# Nanobody variants against an Actinomycetota cysteine methyltransferase

The target is a cysteine methyltransferase from Actinomycetota.

Target sequence: MSAPPSTSPSWRSSAGTRPRRFAVSADPERIRRIVDVLMTLDEGEVTTYGDVADVAGYPKQARHVGWILKHTDADVPWWRVVNSSGHLRAGDRRLQAELLAEEGVVVRHERIVSAPLGRFAAGP

Starting nanobody: EVQLVESGGGLVQPGRSLTLSCAASGFTVSHNFVGWYRQAPGKQRELVAAISHSFTIYADSVKGRFTISRDNAKNSIYLQMNSLRPEDTALYYCAAYVTDLDKTYWGQGTQVTVSS

The predicted pose of the binder on its target:
């Protein structure tokens, strides 16, 4: 079995929304929906670029999440997003690891070991 | 009825400044995602800058030169464009994703031409 299904409660519940499917250009709706998902991440919750895109209604568009994180000046929790293997990919990976550690996330060698909440949470 | 009306485009020399305005009606700009997009001939439409309640976004090509702002009393957004370059030449559109209506609206566009 590969990765377990996501169990993060708040961001999973957006599946009932019906976003429009557009080309991967800079669609205003896609940007807003992705930022909205990012803003719902809680302290100690770690997710992936792909999960954010999926919850926002844009499956297979993980690179747009990365683009938004790189270009927004918003106080989005950019450090709480990692790749599907759990590797840290922010521009300042040391700062990313420090911010995660302050939230109870265990990081080793730029990879998530465990987190209180989200995809990498230890079981119940 | 939602409307977005752009103004302020024109012909300017490289290195000069220009301010675009977008007057919105039918929704409140401060409650929604509103921004500027541009399309040069033969290219896809691209985000230039956008503003919402809690954040702004700028394309790499305009960071440090362009500033988006909002005037809630006039229900308008603006784009201050400094240090203009020939590659900024495009039709500039105001756009909004109006959350309550789950729909994106576009203005008619205003032409900006940067040429010697």
């Amino acid at each position: 079995m590969s990765a377990p299904p996501s169990t993060s409660p708040s961001w999973r519940s957006s599946a009932g929304t019906r976003p429009r499917r557009f080309a991967v250009s800079a669609d205003p709706e896609r940007i807003r929906r992705i930022v909205d998902v990012l803003m719902t991440l809680d302290e100690g919750e770690v997710t992936t670029y792909g999960d954010v895109a999926d919850v926002a209604g844009y499956p297979k568009q993980a690179r747009h999440v990365g683009w938004i994180l790189k270009h927004t000046d918003a106080d989005v929790p950019w450090w709480r997003v990692v790749n599907s293997s759990g590797h840290l990919r922010a521009g300042d990976r040391r700062l990313q690891a420090e911010l995660l550690a302050e939230e109870g996330v265990v990081v080793r060698h730029e990879r998530i070991v465990s987190a209180p909440l989200g995809r990498f949470a230890a079981g119940p | 009825e939602v409307q977005l009306v752009e103004s302020g485009g024109g012909l300017v020399q490289p290195g000069r400044s220009l301010t675009l305005s977008c007057a919105a009606s039918g929704f409140t700009v401060s409650h929604n995602f509103v921004g500027w997009y541009r399309q040069a001939p033969g290219k896809q439409r691209e985000l230039v800058a956008a503003i919402s309640h809690s954040f702004t976004i700028y394309a790499d090509s305009v960071k440090g030169r362009f500033t988006i702002s909002r005037d809630n009393a006039k229900n308008s957004i603006y784009l201050q464009m400094n240090s203009l370059r020939p590659e900024d030449t495009a039709l500039y559109y105001c756009a909004a994703y109006v959350t309550d209506l789950d729909k994106t609206y576009w203005g008619q566009g205003t032409q900006v031409t940067v040429s010697s």

None of these binders has been made or assayed, so all structures and binding effects are predictions.

## The CDR loops and the target helices

The first design applies T56N + Y97D to the starting nanobody, our initial parent sequence (numbering is sequential along each chain). In CDR2, T56 hydrogen-bonds to target T72 and D73. In CDR3, Y97 lies against target P28, E29 and R32 and hydrogen-bonds to R33. Predicted affinity falls, and no reliable binding mode emerges. Aspartate removes a broad ring and could put negative charge near target E29, though either substitution may be responsible.

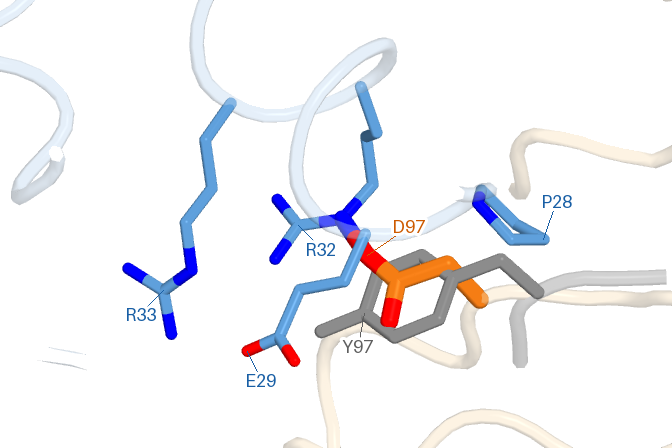
Y97D is shown near target P28, E29, R32 and R33, with the old side chain gray, the new one orange and target residues blue. Here and below, any dashes link polar atoms that lie close in one sampled model; a bond that most other predictions lack is treated as absent in the text.

F33A trims a CDR1 ring that rests on target P28, I31 and R32. This design is predicted to bind worse. Its placement is uncertain, but a lone methyl group probably covers too little of that helical surface.

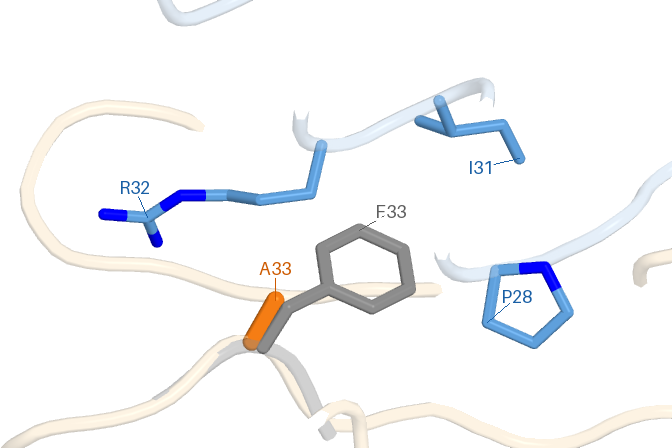
F33A is overlaid on the parent pose beside target P28, I31 and R32.

S54M + T56R alters two CDR2 residues: S54, which grazes target A74, and T56, the partner of target T72 and D73. The pair is predicted to destabilize the complex. Arginine beside an aspartate looks attractive, but there is no dependable pose to support a salt bridge, and two long side chains may be hard to accommodate.

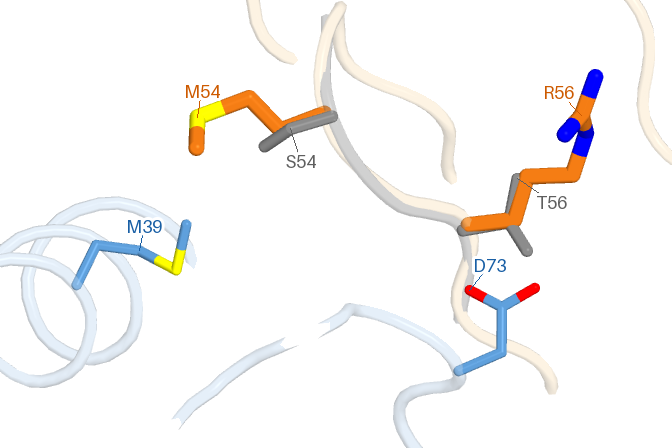
S54M + T56R is superimposed on the parent pose near target M39 and D73.

Next comes S54Y + F55W + K103R. Binder S54 skims target A74, F55 leans on target V35 and A74, and K103 in CDR3 has no persistent partner. Predicted affinity drops, leaving the geometry unresolved. Adjacent bulky aromatics might crowd CDR2, although their effect cannot be separated from that of K103R.

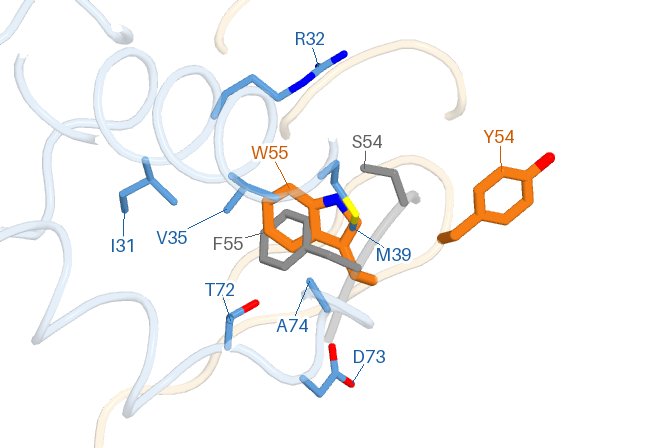
S54Y and F55W appear with target I31, R32, V35, M39 and T72 through A74.

F55A + D102G removes the ring touching target V35 and A74, along with a CDR3 carboxylate that pairs with target R33 while sitting near the like-charged E29. The nanobody is predicted to bind worse and cannot be placed with confidence. Loss of the salt bridge, or extra loop flexibility from glycine, is a possible cause.

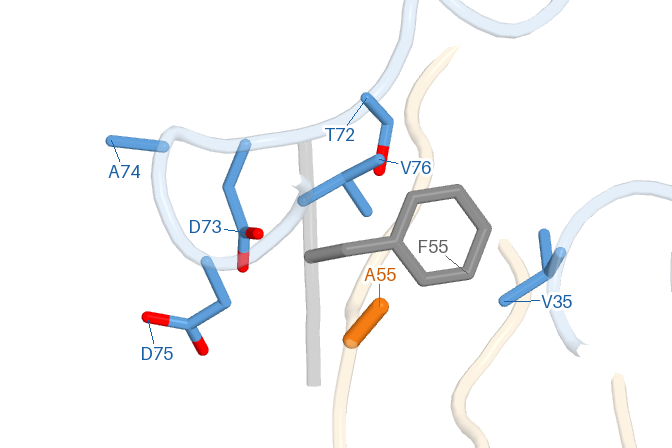
F55A is shown beside target V35 and the loop from T72 to V76.

In N32D + S52W + I57T, binder N32 has no steady contact, S52 brushes target R32, and I57 nestles against target W67, H71 and T72. Together the substitutions are predicted to destabilize the complex. No trustworthy pose results, but threonine may cover the aromatic patch less well, and tryptophan may be too large for position 52.

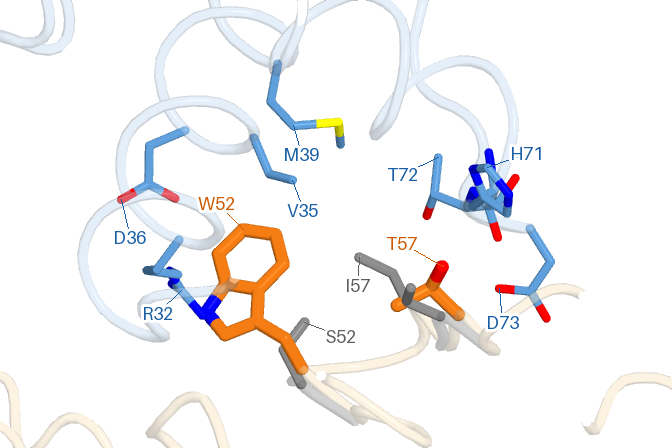
S52W and I57T are laid onto the parent pose near target R32, V35, H71 and T72.

Y97L + T104I changes two CDR3 residues that both touch target P28, with Y97 also reaching E29, R32 and R33. Predicted affinity falls, with no well-defined complex. Leucine keeps hydrophobic character but lacks tyrosine's flat face and hydroxyl, which could matter whatever T104I contributes.

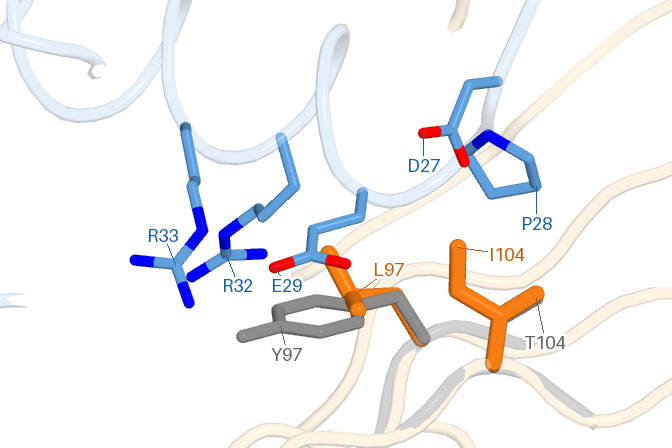
Y97L + T104I is overlaid on the parent pose beside target D27, P28, E29, R32 and R33.

F33E + F55H + T56S replaces the ring on target P28, I31 and R32, the ring on target V35 and A74, and the threonine bonded to target T72 and D73. The combination is predicted to bind worse, and its orientation is unclear. A carboxylate against proline and isoleucine is a plausible liability, though it is only one of three changes.

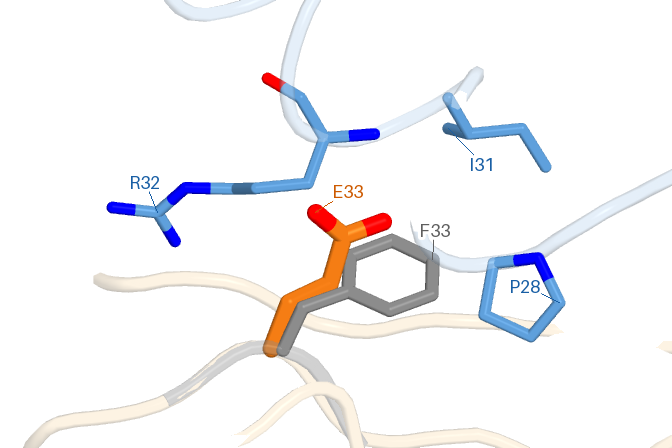
F33E is superimposed on the parent pose near target P28, I31 and R32.

D102F + K103E moves a negative charge one step along CDR3, from the residue paired with target R33 to one without a regular partner. Predicted affinity declines. With no reliable structure, we can only suspect that glutamate at 103 fails to replace the salt bridge.

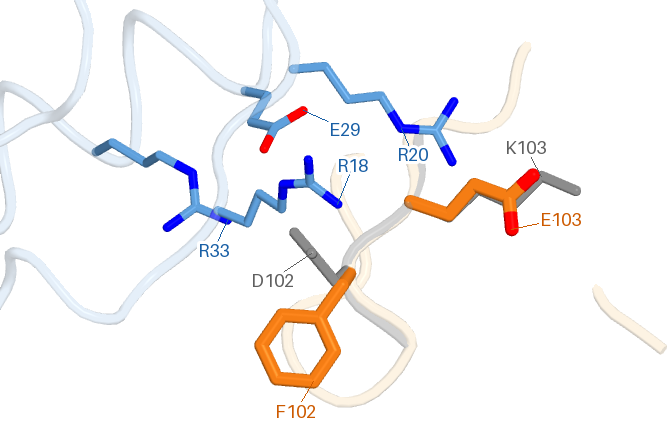
D102F + K103E is laid onto the parent pose among target R18, R20, E29 and R33.

T56N now appears alone, at the residue whose backbone bonds to target T72 and D73 and whose hydroxyl also engages D73. It is predicted to destabilize the complex. The new contacts are uncertain, but threonine's short, branched side chain may position both hydroxyl and backbone in a way asparagine cannot.

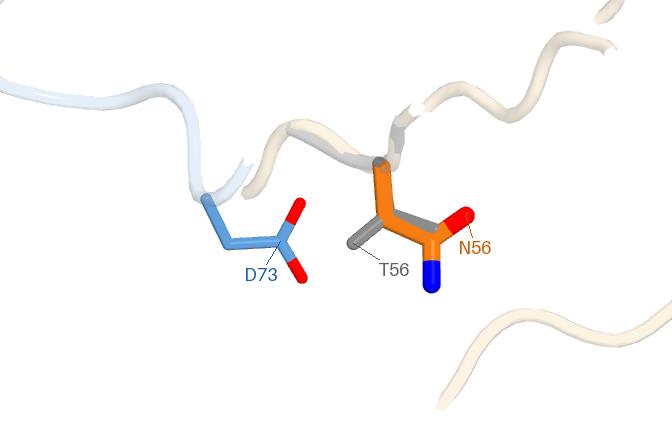
T56N is overlaid on the parent pose next to target D73.

## Around target P28 and R32

F33T puts a small, branched residue in place of the ring on target P28, I31 and R32. Predicted affinity rises, and this becomes the parent sequence. T33 touches the same residues, while target R32 gains hydrogen bonds to the backbone of binder H31 and to H53, which also packs against it. Threonine may preserve packing that alanine cannot while letting neighboring residues close around the arginine.

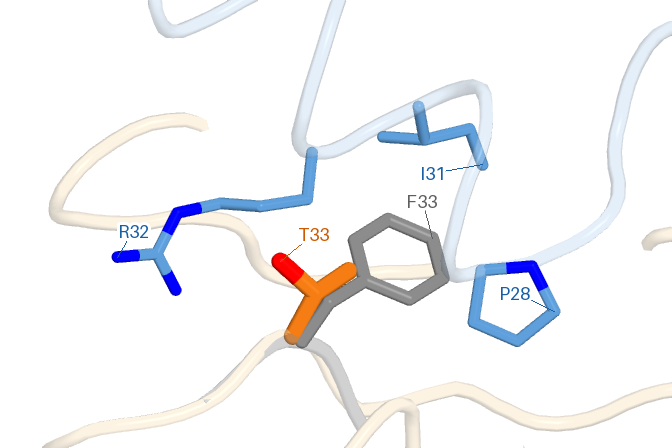
F33T is shown with target P28, I31 and R32, the previous binder laid onto the new pose.

Y97N shortens the side chain that spans target P28, E29 and R32 and bonds to R33. This design is predicted to bind far worse, and it has no convincing pose. As a single substitution, it ties the loss directly to position 97. Asparagine can form hydrogen bonds, but probably lacks the reach and surface needed along this helix.

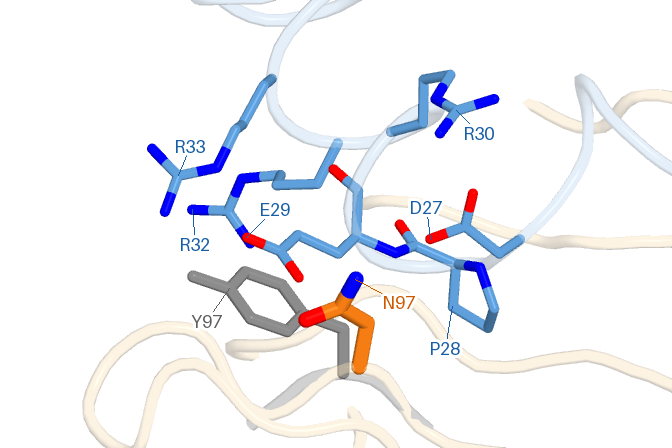
Y97N is superimposed on the parent pose near target D27 through R30, R32 and R33.

T33F + S52V + Y58R restores the CDR1 ring and changes two CDR2 residues. In the parent sequence, T33 contacts target P28, I31 and R32, S52 lightly touches target I31, R32 and V35, and Y58 pairs backbone to backbone with target H71. The set is predicted to stabilize the complex and is carried forward.

F33 now covers target P28 and I31, V52 packs against target R32 and V35, and R58 keeps the backbone bond while adding a salt bridge to target D73. Framework W106 gains contact with target P28, although binder H53 and I57 lose their packing on R32 and I31, respectively. Valine plausibly fills space that serine leaves open, but no one substitution can take the credit.

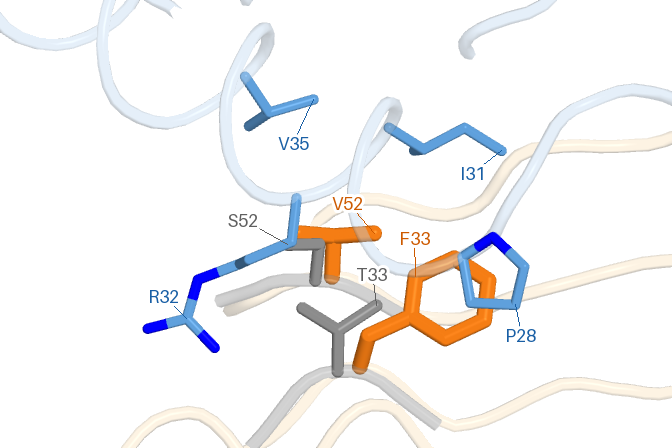
T33F and S52V appear against target P28, I31, R32 and V35.

## CDR2 and the target loop after H71

F55A + R58Q removes a ring that now contacts target V35, M39, A74, D75 and V76, together with the charge paired with target D73. The design is predicted to bind better and takes over as the parent sequence. A55 only skirts the target loop, and Q58 retains the backbone bond to target H71 without the salt bridge. These contacts do not explain the gain. F55A also belongs to the earlier, unfavorable pairing with D102G, so its companions or background evidently matter.

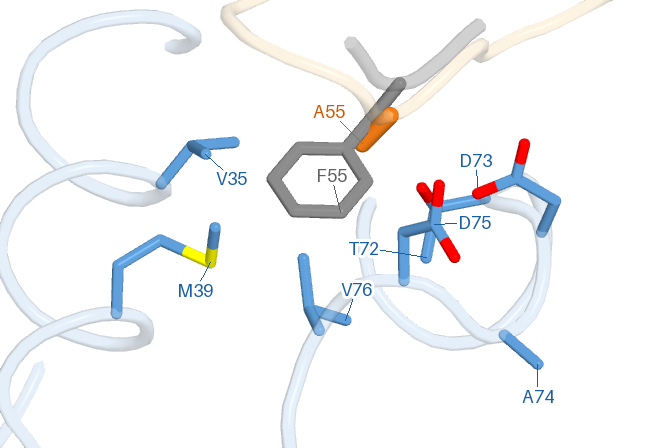
F55A is shown with target V35, M39 and T72 through V76.

S54T + Y97R changes a serine at the fringe of target M39, D73 and D75, and the tyrosine on target P28, E29, R32 and R33. Predicted affinity falls sharply, with no settled binding mode. Arginine could in principle pair with target E29, but would also face R32 and R33. Given the Y97N result, losing tyrosine is the likelier cause.

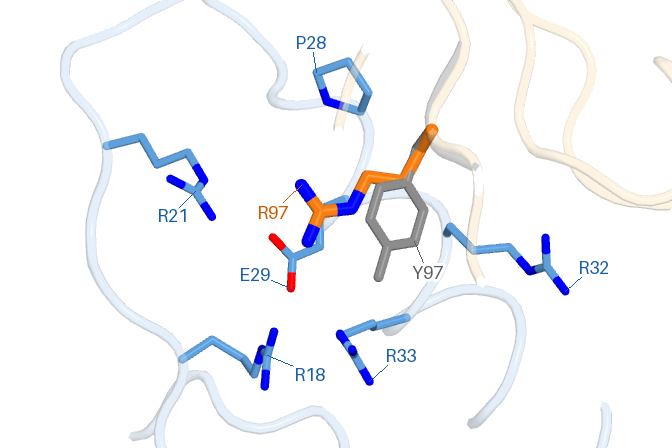
Y97R is overlaid on the parent pose among target R18, R21, P28, E29, R32 and R33.

F33A + S54P + T56N alters the ring on target P28 and I31, that same peripheral serine, and the threonine bonded to target T72 and D73. It is predicted to destabilize the complex. A33 reaches only target P28, P54 meets M39, and N56 keeps some backbone bonding but loses the side-chain bond to D73. Binder V52, A55 and the H53 backbone pick up contacts, yet the hydrogen bonds from H31 and T99 to target R32, and from H53 to target D36, disappear. The added packing apparently cannot offset these losses.

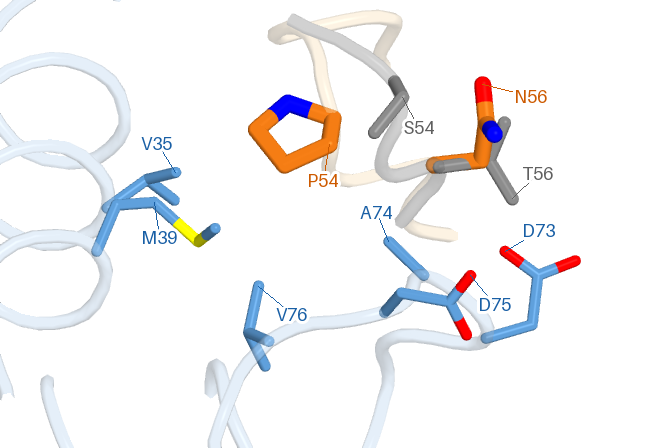
S54P and T56N appear near target V35, M39 and D73 through V76.

## The helical faces at target R32 and W67

T99R replaces a CDR3 threonine that hydrogen-bonds to target R32. The nanobody is predicted to bind worse. R99 forms a salt bridge with target D36 but lies against the positively charged R32 and R33, and framework Y37 loses contact with target V24. Repulsion and the missing hydrogen bond probably outweigh the new ion pair.

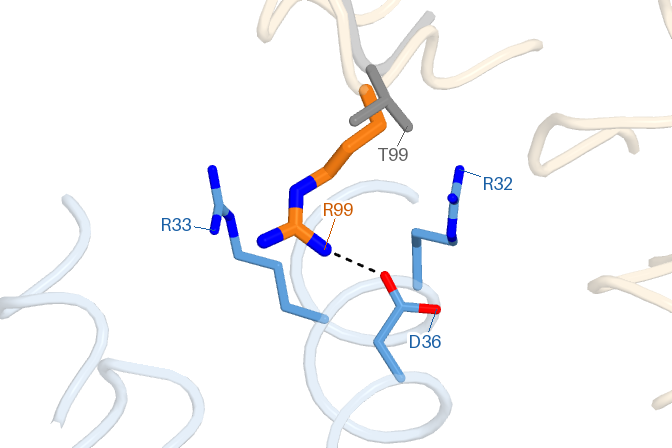
T99R is shown beside target R32, R33 and D36.

F33A is made alone in the current parent sequence, where the ring covers target P28 and I31. Predicted affinity falls. A33 touches target R32 instead, and framework W106 loses its packing on P28. Alanine seems too small to maintain the cluster around that proline, consistent with its effect in the starting nanobody.

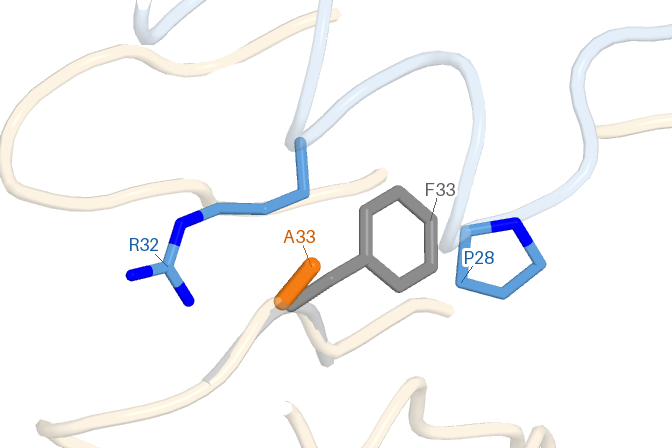
F33A appears with target P28 and R32, the parent binder laid onto the new pose.

I57F + T99R enlarges the isoleucine on target W67, H71 and T72 and replaces the threonine bonded to target R32. The pair is predicted to destabilize the complex severely. F57 keeps target H71 and T72 but trades W67 for I31, V35 and I68. R99 makes the same contacts as it does alone, and binder N32 gains a hydrogen bond to target R32. Because the loss exceeds that of T99R by itself, phenylalanine probably adds a penalty, perhaps by fitting this site less well despite its wider reach.

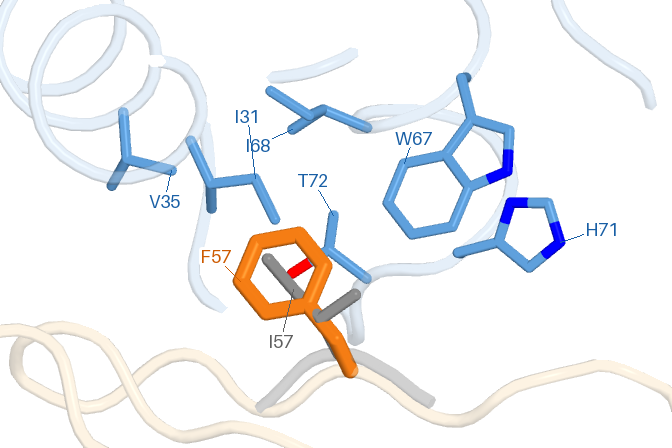
I57F is shown among target I31, V35, W67, I68, H71 and T72.

## What the interface asks of a binder

The best design overall carries S52V + F55A + Y58Q relative to the starting nanobody and is predicted to bind far better, in a confidently modelled pose.

Its sequence: EVQLVESGGGLVQPGRSLTLSCAASGFTVSHNFVGWYRQAPGKQRELVAAIVHSATIQADSVKGRFTISRDNAKNSIYLQMNSLRPEDTALYYCAAYVTDLDKTYWGQGTQVTVSS

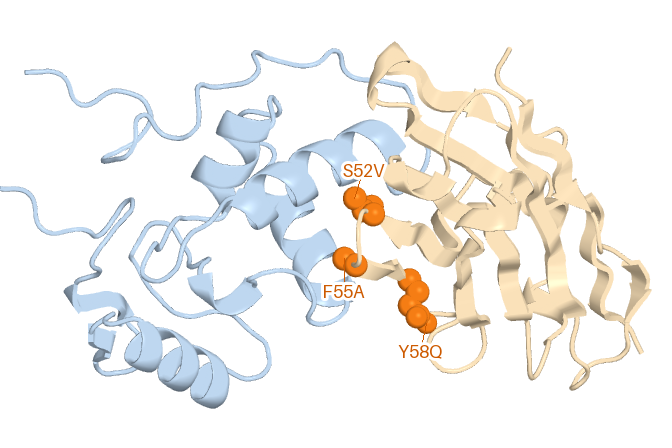
The whole complex is shown with the target pale blue, the binder pale orange and side chains that differ from the start as orange spheres.

The predictions favor enclosing target P28 with binder F33, Y97 and T104 and the framework aromatics Y37 and W106. Framework R45 and L47 extend this surface over target V24 through A26. Tyrosine is the clearest preference at 97, offering both a ring and a hydroxyl, and every design replacing it is predicted to bind worse. Position 33 appears to need more bulk than alanine, with either threonine or phenylalanine serving according to its neighbors.

Around target R32 and R33, the models favor neutral hydrogen-bonding or acidic partners: the H31 backbone and T99 for R32, and D102 for R33 and nearby R18. Binder H53 supplies a hydrogen bond to target D36. Arginine at binder 99, and probably at 97, is best avoided beside this positive patch.

Along CDR2, the predictions favor compact side chains and backbone pairing. Valine at 52 meets target R32 and V35, isoleucine at 57 sits on target W67, and threonine at 56 holds target D73 through both backbone and hydroxyl. The Q58 backbone and framework D60 engage target H71. The best design needs neither a ring at 55 nor a salt bridge from 58, and designs that introduce large aromatics at 52, 54, 55 or 57 all lose predicted affinity, though always alongside other substitutions.